Client: The target is a TrmH family RNA methyltransferase from Bacteroidota.

Target sequence: MRKITNEELGRPTAGEFAAMAKMPVTVVLDNVRSLQNVGAFFRTGDAFAVEHIALCGITAVPPNRDIHKTALGAELTVPWSYYETTEACIDRLHADGYEVLAVEQVEGAVMLDVFRAAPGVKYALVFGNEVMGVGQSAVDRCDGAIEIPQAGTKHSINVAVSGGVVLWSFFRRIGPGR

Starting minibinder: QLVTVDLRGGGFQELTMSKKSFEAFRELVNEEKGTDFTDEELKEFLKNAPKSEVAELLRKYKERQ

Computed backbone of the complex, before any changes:
């Protein structure tokens, strides 16, 4: 077996990507502190054709050198909005017909391995602060929650890593061309 | 009561805050730049300014809150 070169991948240009159909998923970052995590969400959002990233509250906005270190230009290809509060963001998403799901350990959460993203539904996925998780007032506004099943000794995994796990799970079911 | 500012056109990059917060942001920008922007003049400035400057002004605003 042979490794494929970068030229052989046939990735779209930024202009081609802008014109492509996107996965009907918006990522919402609820007060994410780390610039490295913000940039990682942009890189992963680009990879899985995420429609939009909403940056809420204390979450920093591009351009920023430290965001760029992990985003590597994806912050220029994935559309984003800033909202002063996550609650205002969720209210806007509901008005736009999104099903809003917290990615959080809450009572009644659906486990990710049995969750089935429905074709024809627009989703918004709320990821939380590295220390506090998704704020309770934001959780209260969500339509439901998804939890990544875990078996380890720690309370949780890094929020950007959870982003990759959840977004891949959605992409395999409702990504463009699926 | 929400103000949305289009930073890049076509809704690609947007800034949304309450009207009260936007007025407070305007006061900070006017202080920092020595200007006397109205709300509409601020929106036009934000649309046309270097995006690194917009990000830095927003960061400063959030620090003062």
């Amino acid at each position: 077996m042979r490794k494929i070169t970068n030229e052989e991948l046939g990735r779209p240009t930024a202009g081609e990507f802008a014109a492509m159909a996107k996965m009907p998923v918006t990522v919402v970052l609820d007060n994410v502190r780390s610039l490295q995590n913000v940039g990682a969400f942009f890189r992963t959002g680009d990879a899985f054709a995420v429609e939009h990233i909403a940056l809420c509250g204390i979450t920093a906005v591009p351009p920023n050198r430290d965001i760029h270190k992990t985003a590597l230009g994806a912050e220029l290809t994935v559309p984003w909005s800033y909202y002063e509060t996550t609650e205002a963001c969720i209210d806007r998403l509901h008005a736009d017909g999104y099903e809003v799901l917290a990615v959080e350990q809450v009572e009644g959460a659906v486990m990710l391995d049995v969750f089935r993203a429905a074709p024809g539904v627009k989703y918004a996925l709320v990821f939380g602060n590295e220390v506090m998780g998704v704020g309770q007032s934001a959780v209260d506004r969500c339509d439901g929650a998804i939890e990544i099943p875990q078996a380890g000794t720690k309370h949780s995994i890094n929020v950007a890593v959870s982003g990759g796990v959840v977004l891949w799970s959605f992409f395999r079911r409702i990504g463009p061309g699926r | 009561q929400l103000v949305t500012v289009d930073l890049r056109g076509g809704g690609f990059q947007e800034l949304t805050m309450s009207k009260k917060s936007f007025e407070a942001f305007r006061e900070l920008v006017n202080e920092e730049k020595g200007t006397d922007f109205t709300d509409e003049e601020l929106k036009e400035f934000l649309k046309n300014a270097p995006k690194s400057e917009v990000a830095e002004l927003l960061r400063k605003y959030k620090e003062r809150q």

Consultant: Every structure and binding effect we discuss is inferred by computation, not measured.

Client: The first round puts L7I in a binder loop and L58Y in helix 3. What happens?

Consultant: The pair is predicted to be very harmful. Binder L7 only grazes target W80, while L58 rests against target V61 and Y82. The variant has no reliable placement on the target. Tyrosine may be too bulky there, but either mutation could be responsible.

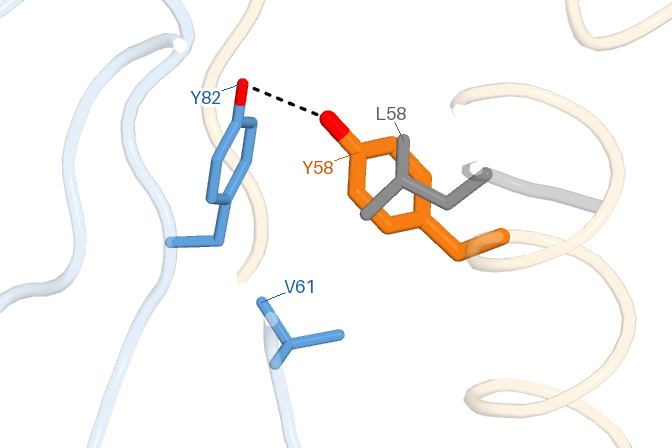
L58Y beside target V61 and Y82, with the old side chain gray, the new one orange and target residues blue. Here and below, any dashes link polar atoms that lie close in one sampled model; a bond that most other predictions lack is treated as absent in the text.

Client: What about Q13Y, in the loop before the binder's strand 2?

Consultant: It scores about level with the start, which remains the working design. Glutamine lies against target W80; tyrosine touches target H52 and P79 and pairs its backbone with W80. Binder G11 and F12 also engage W80, but F12 leaves target T77, V78 and P79, so gains and losses may cancel.

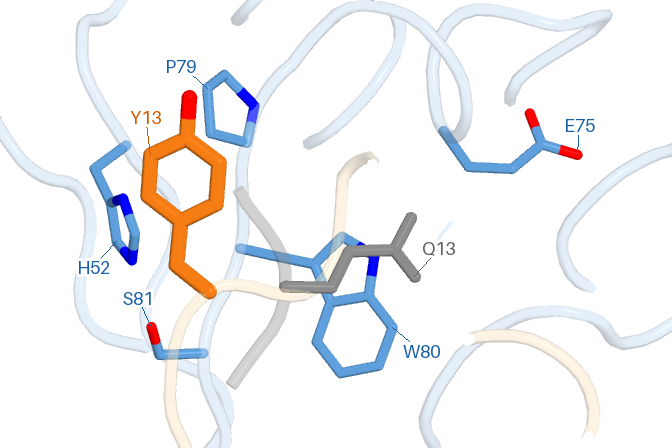
Q13Y with target H52, P79 and W80.

Client: And F12Y in that loop, with K62L in helix 3?

Consultant: This variant is predicted to bind worse. Binder F12 covers target L76 through P79 and pairs its backbone with W80; tyrosine instead meets target H52, P79 and S81. Leucine keeps K62's contact with target Y82 but cannot replace its hydrogen bond to the target's T59 backbone. Binder E14 also loses its backbone bond to W80. Neither mutation can be singled out.

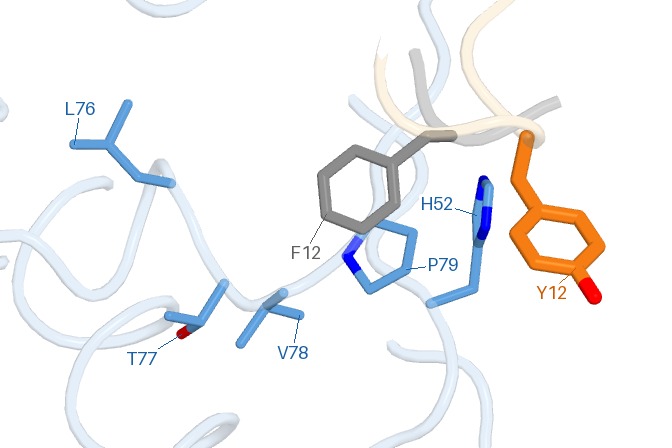
F12Y with target H52 and L76 through P79.

Client: How do L15N in strand 2 and A55G in helix 3 fare?

Consultant: They make binding far less likely, by the model. Binder L15 sits against target Y82, and A55 brushes target V61, P62 and P63. No dependable complex emerges afterward. Asparagine gives up a nonpolar contact and glycine can loosen a helix, so both are plausible causes.

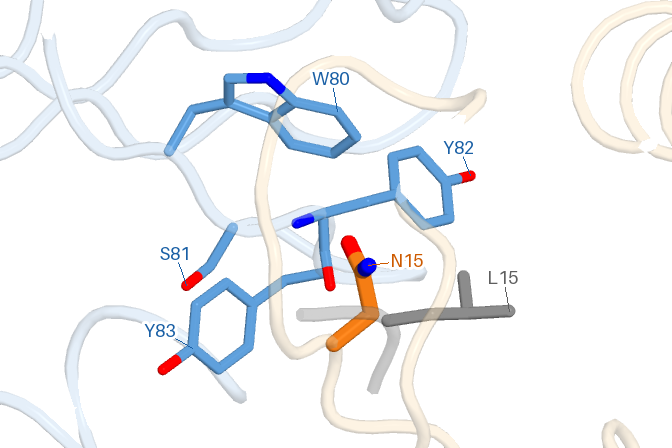
L15N, overlaid on the earlier design's pose, beside target W80 through Y83.

Client: What does S21K do in helix 1?

Consultant: It is predicted to diminish binding sharply. Serine hydrogen-bonds to target E84, and with lysine the binder's position becomes uncertain. Although lysine complements glutamate in charge, this spot may need a short polar group.

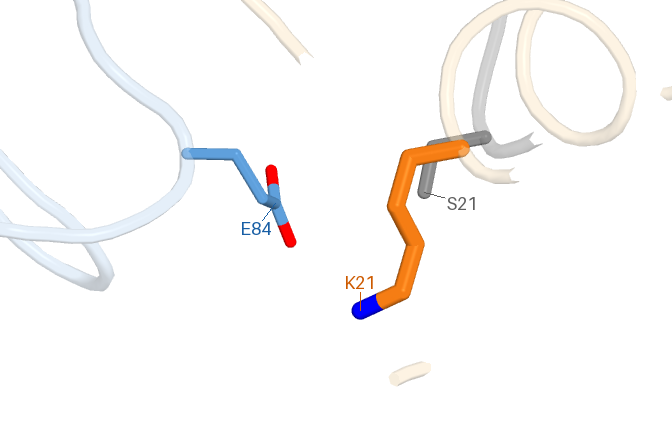
S21K beside target E84.

Client: Suppose the loop mutation L7T accompanies K62L.

Consultant: That scores far below the working design. Binder L7 lightly touches target W80, and K62 reaches target T59 and Y82, but the variant's contacts cannot be trusted. L7 might support the binder's own fold, though this round doesn't isolate it.

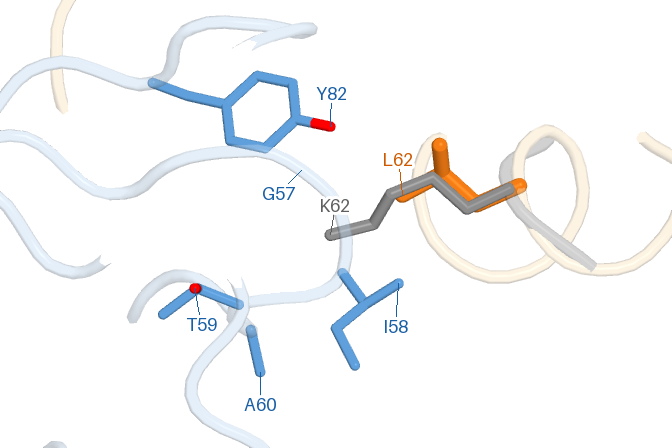
K62L, overlaid on the earlier design's pose, near target G57, T59 and Y82.

Client: What about A55R alone, in helix 3?

Consultant: It is predicted to be very harmful. Alanine skims target V61 through P63, whereas arginine presses against target P63 and W80. The binder's loop shifts too, with F12 leaving target T77 through P79 for W80. The contacts don't clearly explain the loss; perhaps a large residue fits poorly here.

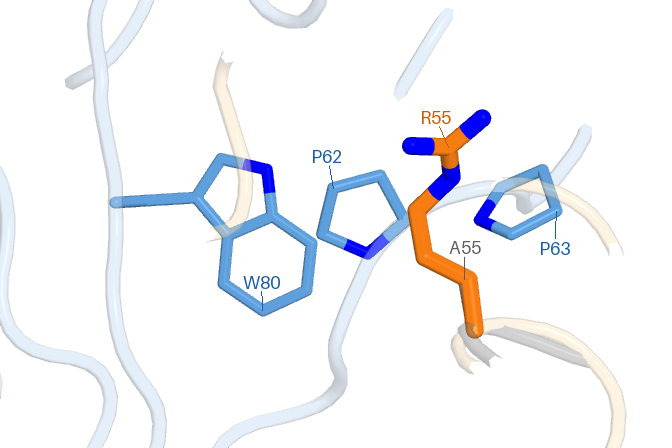
A55R near target P62, P63 and W80, with the old binder overlaid on the new pose.

Client: Back in the loop, how does Q13T do?

Consultant: It is predicted to bind far better, and it enters the working design. Where glutamine leans on target W80, threonine touches target H52 and hydrogen-bonds to the W80 backbone through both its backbone and its hydroxyl. Binder G11 also pairs with W80, and F12 moves from target T77 through P79 onto W80 and Y82. Q13Y gives a similar rearrangement without benefit, so a hydroxyl held close to the backbone may be the difference.

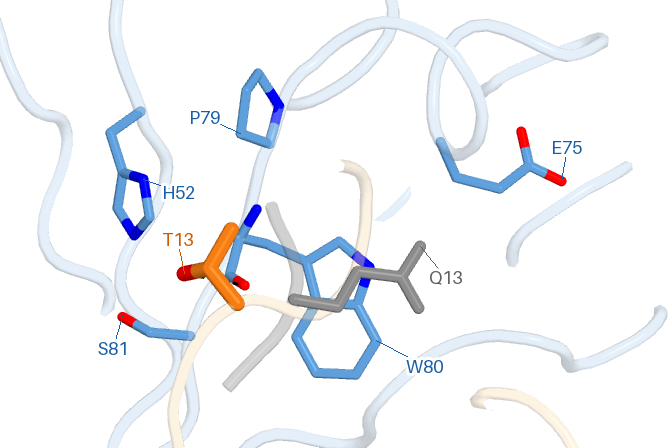
Q13T with target H52, P79 and W80.

Client: On that background, what comes of L2I in strand 1 and L58T in helix 3?

Consultant: Together they score far below it. Binder position 2 loses its faint touch on target A88. At 58, threonine keeps target Y82 but loses V61, which binder K62 now touches. A shorter, more polar residue may cover this nonpolar patch poorly, though L2I could contribute.

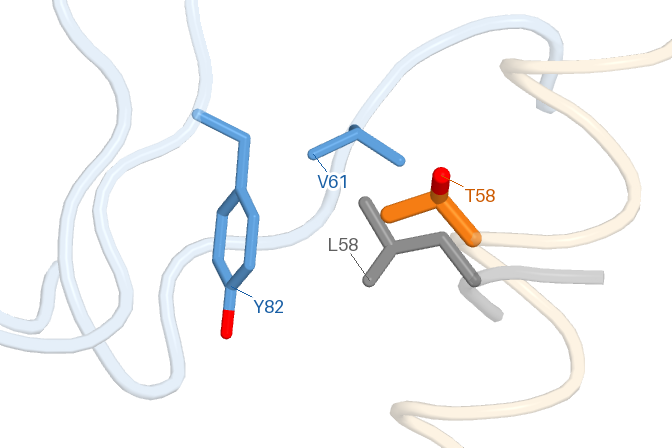
L58T beside target V61 and Y82.

Client: And F12I in the loop?

Consultant: It is predicted to be harmless, but is not carried forward. Phenylalanine contacts target W80 and Y82; isoleucine keeps only W80. Binder L15 and M17 pick up contact with Y82, which may compensate.

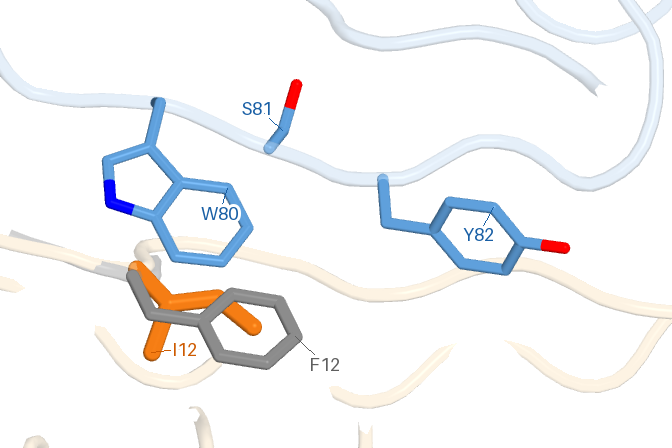
F12I with target W80, S81 and Y82.

Client: This round combines E14K in strand 2 with Y61N in helix 3. What is the result?

Consultant: The variant is much less likely to bind, by the model. Binder E14 pairs with the target's Y82 backbone, hydrogen-bonds to its Y83 and forms a salt bridge with its R92. Binder Y61 has no consistent target contact. The variant finds no convincing placement. Lysine may repel R92, or losing Y61 may unsettle the fold.

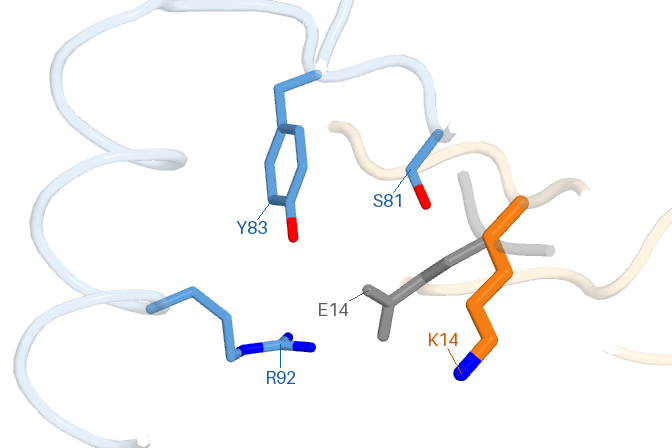
E14K near target S81, Y83 and R92.

Client: What if F12I and K62L come together?

Consultant: Predicted binding is about unchanged, and the working design stays. Binder I12 again keeps target W80. Leucine at 62 trades hydrogen bonds to the target's G57 and T59 backbone for contact with its V61, retaining Y82. Since F12I alone is also neutral, those bonds appear dispensable here.

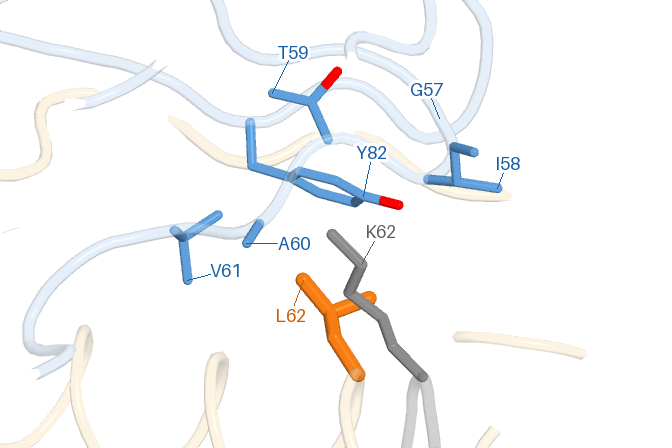
K62L with target G57, T59, V61 and Y82.

Client: How about G10I in the loop?

Consultant: It is predicted to bind far worse. Glycine makes no lasting target contact, and isoleucine only grazes target L76, while binder L2 settles against target A88. Those contacts don't account for the drop. The loop may need a backbone shape that glycine adopts easily and isoleucine resists.

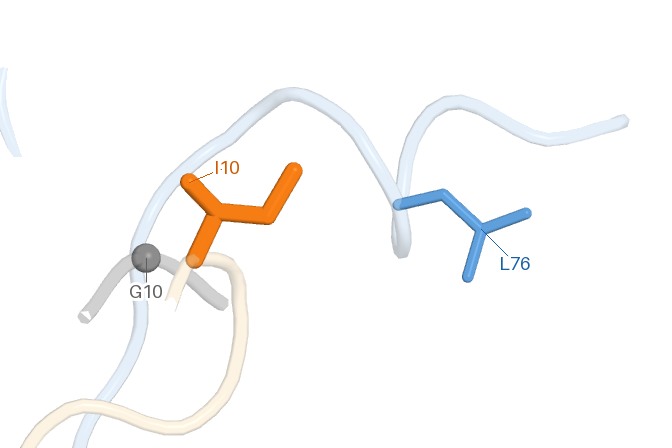
G10I beside target L76.

Client: What does T16M do in strand 2?

Consultant: It scores far below the working design. Methionine preserves threonine's backbone bonds to target Y82 and E84 and its contact with Y83, and also reaches target R92. However, binder S18 loses a hydrogen bond to E84, and K62 loses one to target G57. The longer, unbranched side chain may hold the strand in place less well.

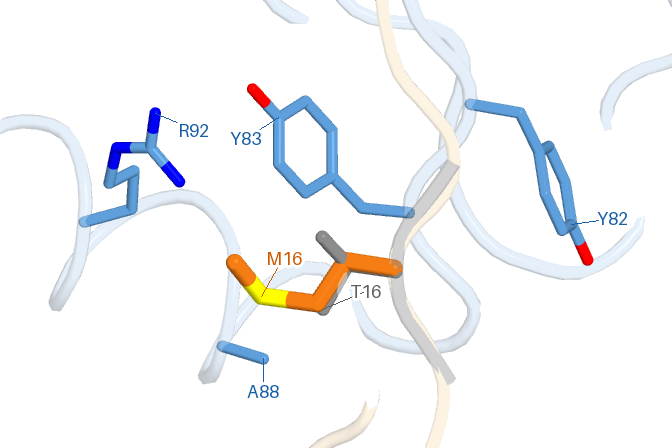
T16M with target Y82, Y83, A88 and R92.

Client: And L2H in strand 1?

Consultant: That is predicted to diminish binding. Histidine sits more fully against target A88 than leucine does, so lost contact isn't the explanation. Leucine may serve the binder's own packing better.

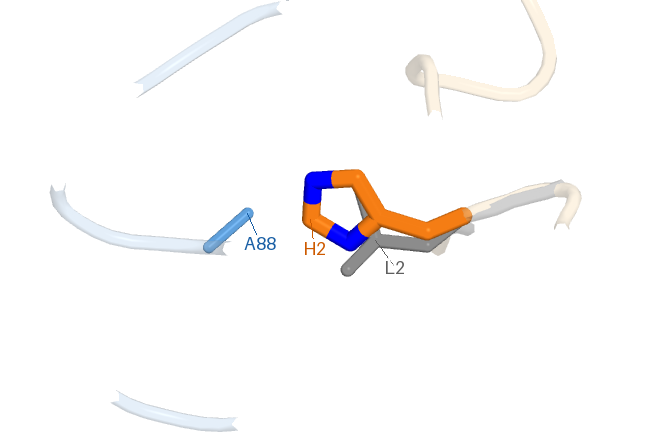
L2H beside target A88.

Client: What about G11K in the loop with E14H in strand 2?

Consultant: The pair is predicted to boost binding, and both join the working design. Lysine keeps glycine's backbone bond to target W80 and lies along target L76 through P79, the stretch binder F12 covers in the starting design. Histidine gives up the salt bridge to target R92 but keeps the bonds to target Y82 and Y83, and rests against S81 and Y83. Binder F12 and L15 gain contacts too. Broader packing may explain the gain, but neither mutation can take the credit alone.

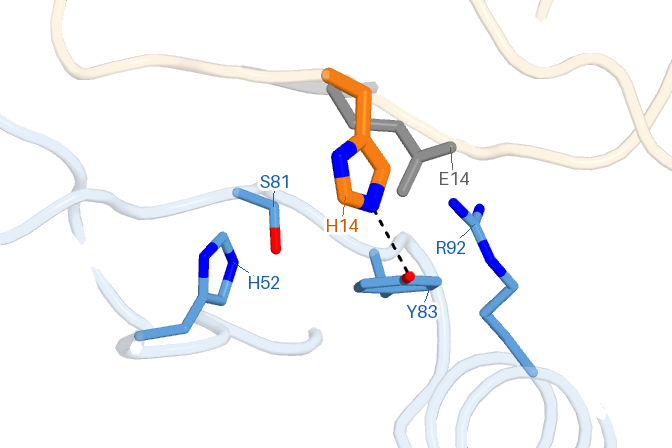
E14H with target H52, S81, Y83 and R92.

Client: How do S18R in strand 2 and A55L in helix 3 compare with that?

Consultant: They are predicted to be harmful. Arginine retains serine's backbone bond to target E84 and adds packing and a salt bridge there. Leucine exchanges alanine's light touch on target V61 through P63 for contact with target W80. The added contacts leave the decline unexplained. Bulk at 55 would fit with the A55R result, but S18R may share the blame.

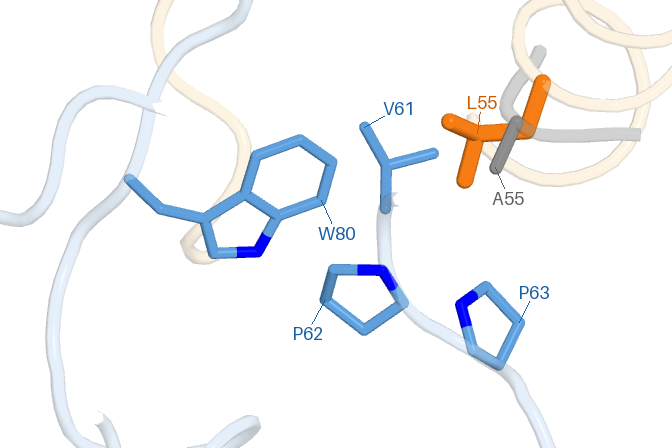
A55L near target V61, P62, P63 and W80.

Client: And S18V in strand 2 with L58K in helix 3?

Consultant: By the model, binding becomes far less likely. Binder S18 bonds through its backbone to target E84, and L58 covers target V61 and Y82; the variant yields no trustworthy arrangement. A charge on that nonpolar patch could be costly, although valine's effect can't be separated.

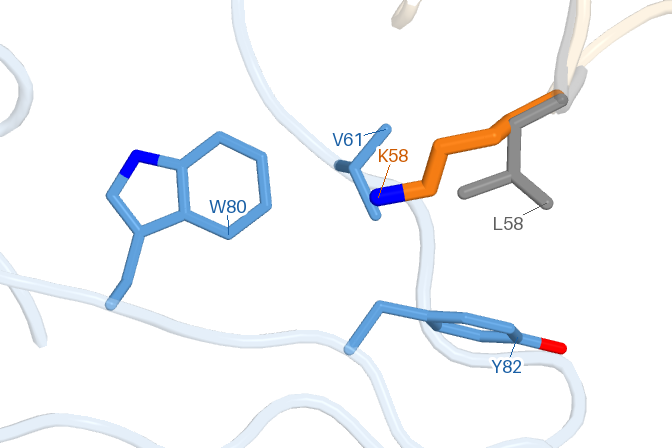
L58K, overlaid on the earlier design's pose, with target V61, W80 and Y82.

Client: Which design comes out best overall?

Consultant: The one carrying G11K, Q13T and E14H. It is predicted to bind far better than the start, with a confidently modelled interface.

Final sequence: QLVTVDLRGGKFTHLTMSKKSFEAFRELVNEEKGTDFTDEELKEFLKNAPKSEVAELLRKYKERQ

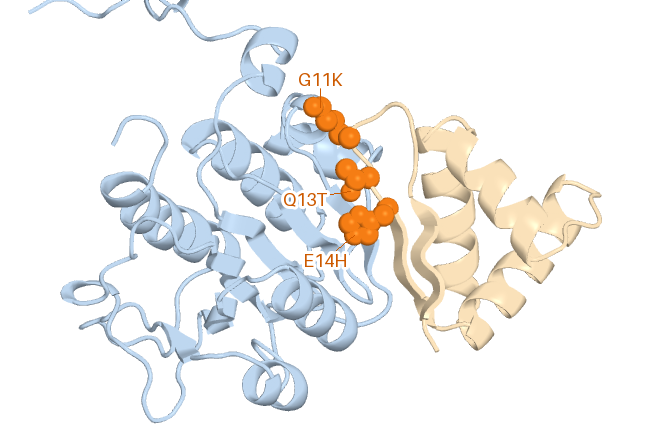
The whole final complex, with the target pale blue, the binder pale orange and the side chains changed by G11K, Q13T and E14H as orange spheres.

Client: So what does this target want from a binder?

Consultant: The predictions favor a loop and strand, binder positions 11 to 18, that hydrogen-bond along the target's backbone at W80, Y82 and E84. Threonine at 13 is the clearest gain, probably because its hydroxyl joins that pairing. Binder K11 and H14 are favored as a pair, spreading contact over target L76 through P79, S81 and Y83. Binder position 12 accepts phenylalanine or isoleucine against target W80, and 62 tolerates leucine, at least alongside I12.

They also favor keeping the binder's flexible G10, branched T16, short polar S21 and small A55, since a larger replacement at each scores far lower. Nonpolar L15 and L58 around target Y82 look worth preserving, though that evidence comes from paired mutations. Avoid adding bulk or charge merely to make more contacts, and don't assume that binder residues with little target contact, such as L2 and G10, are free to change.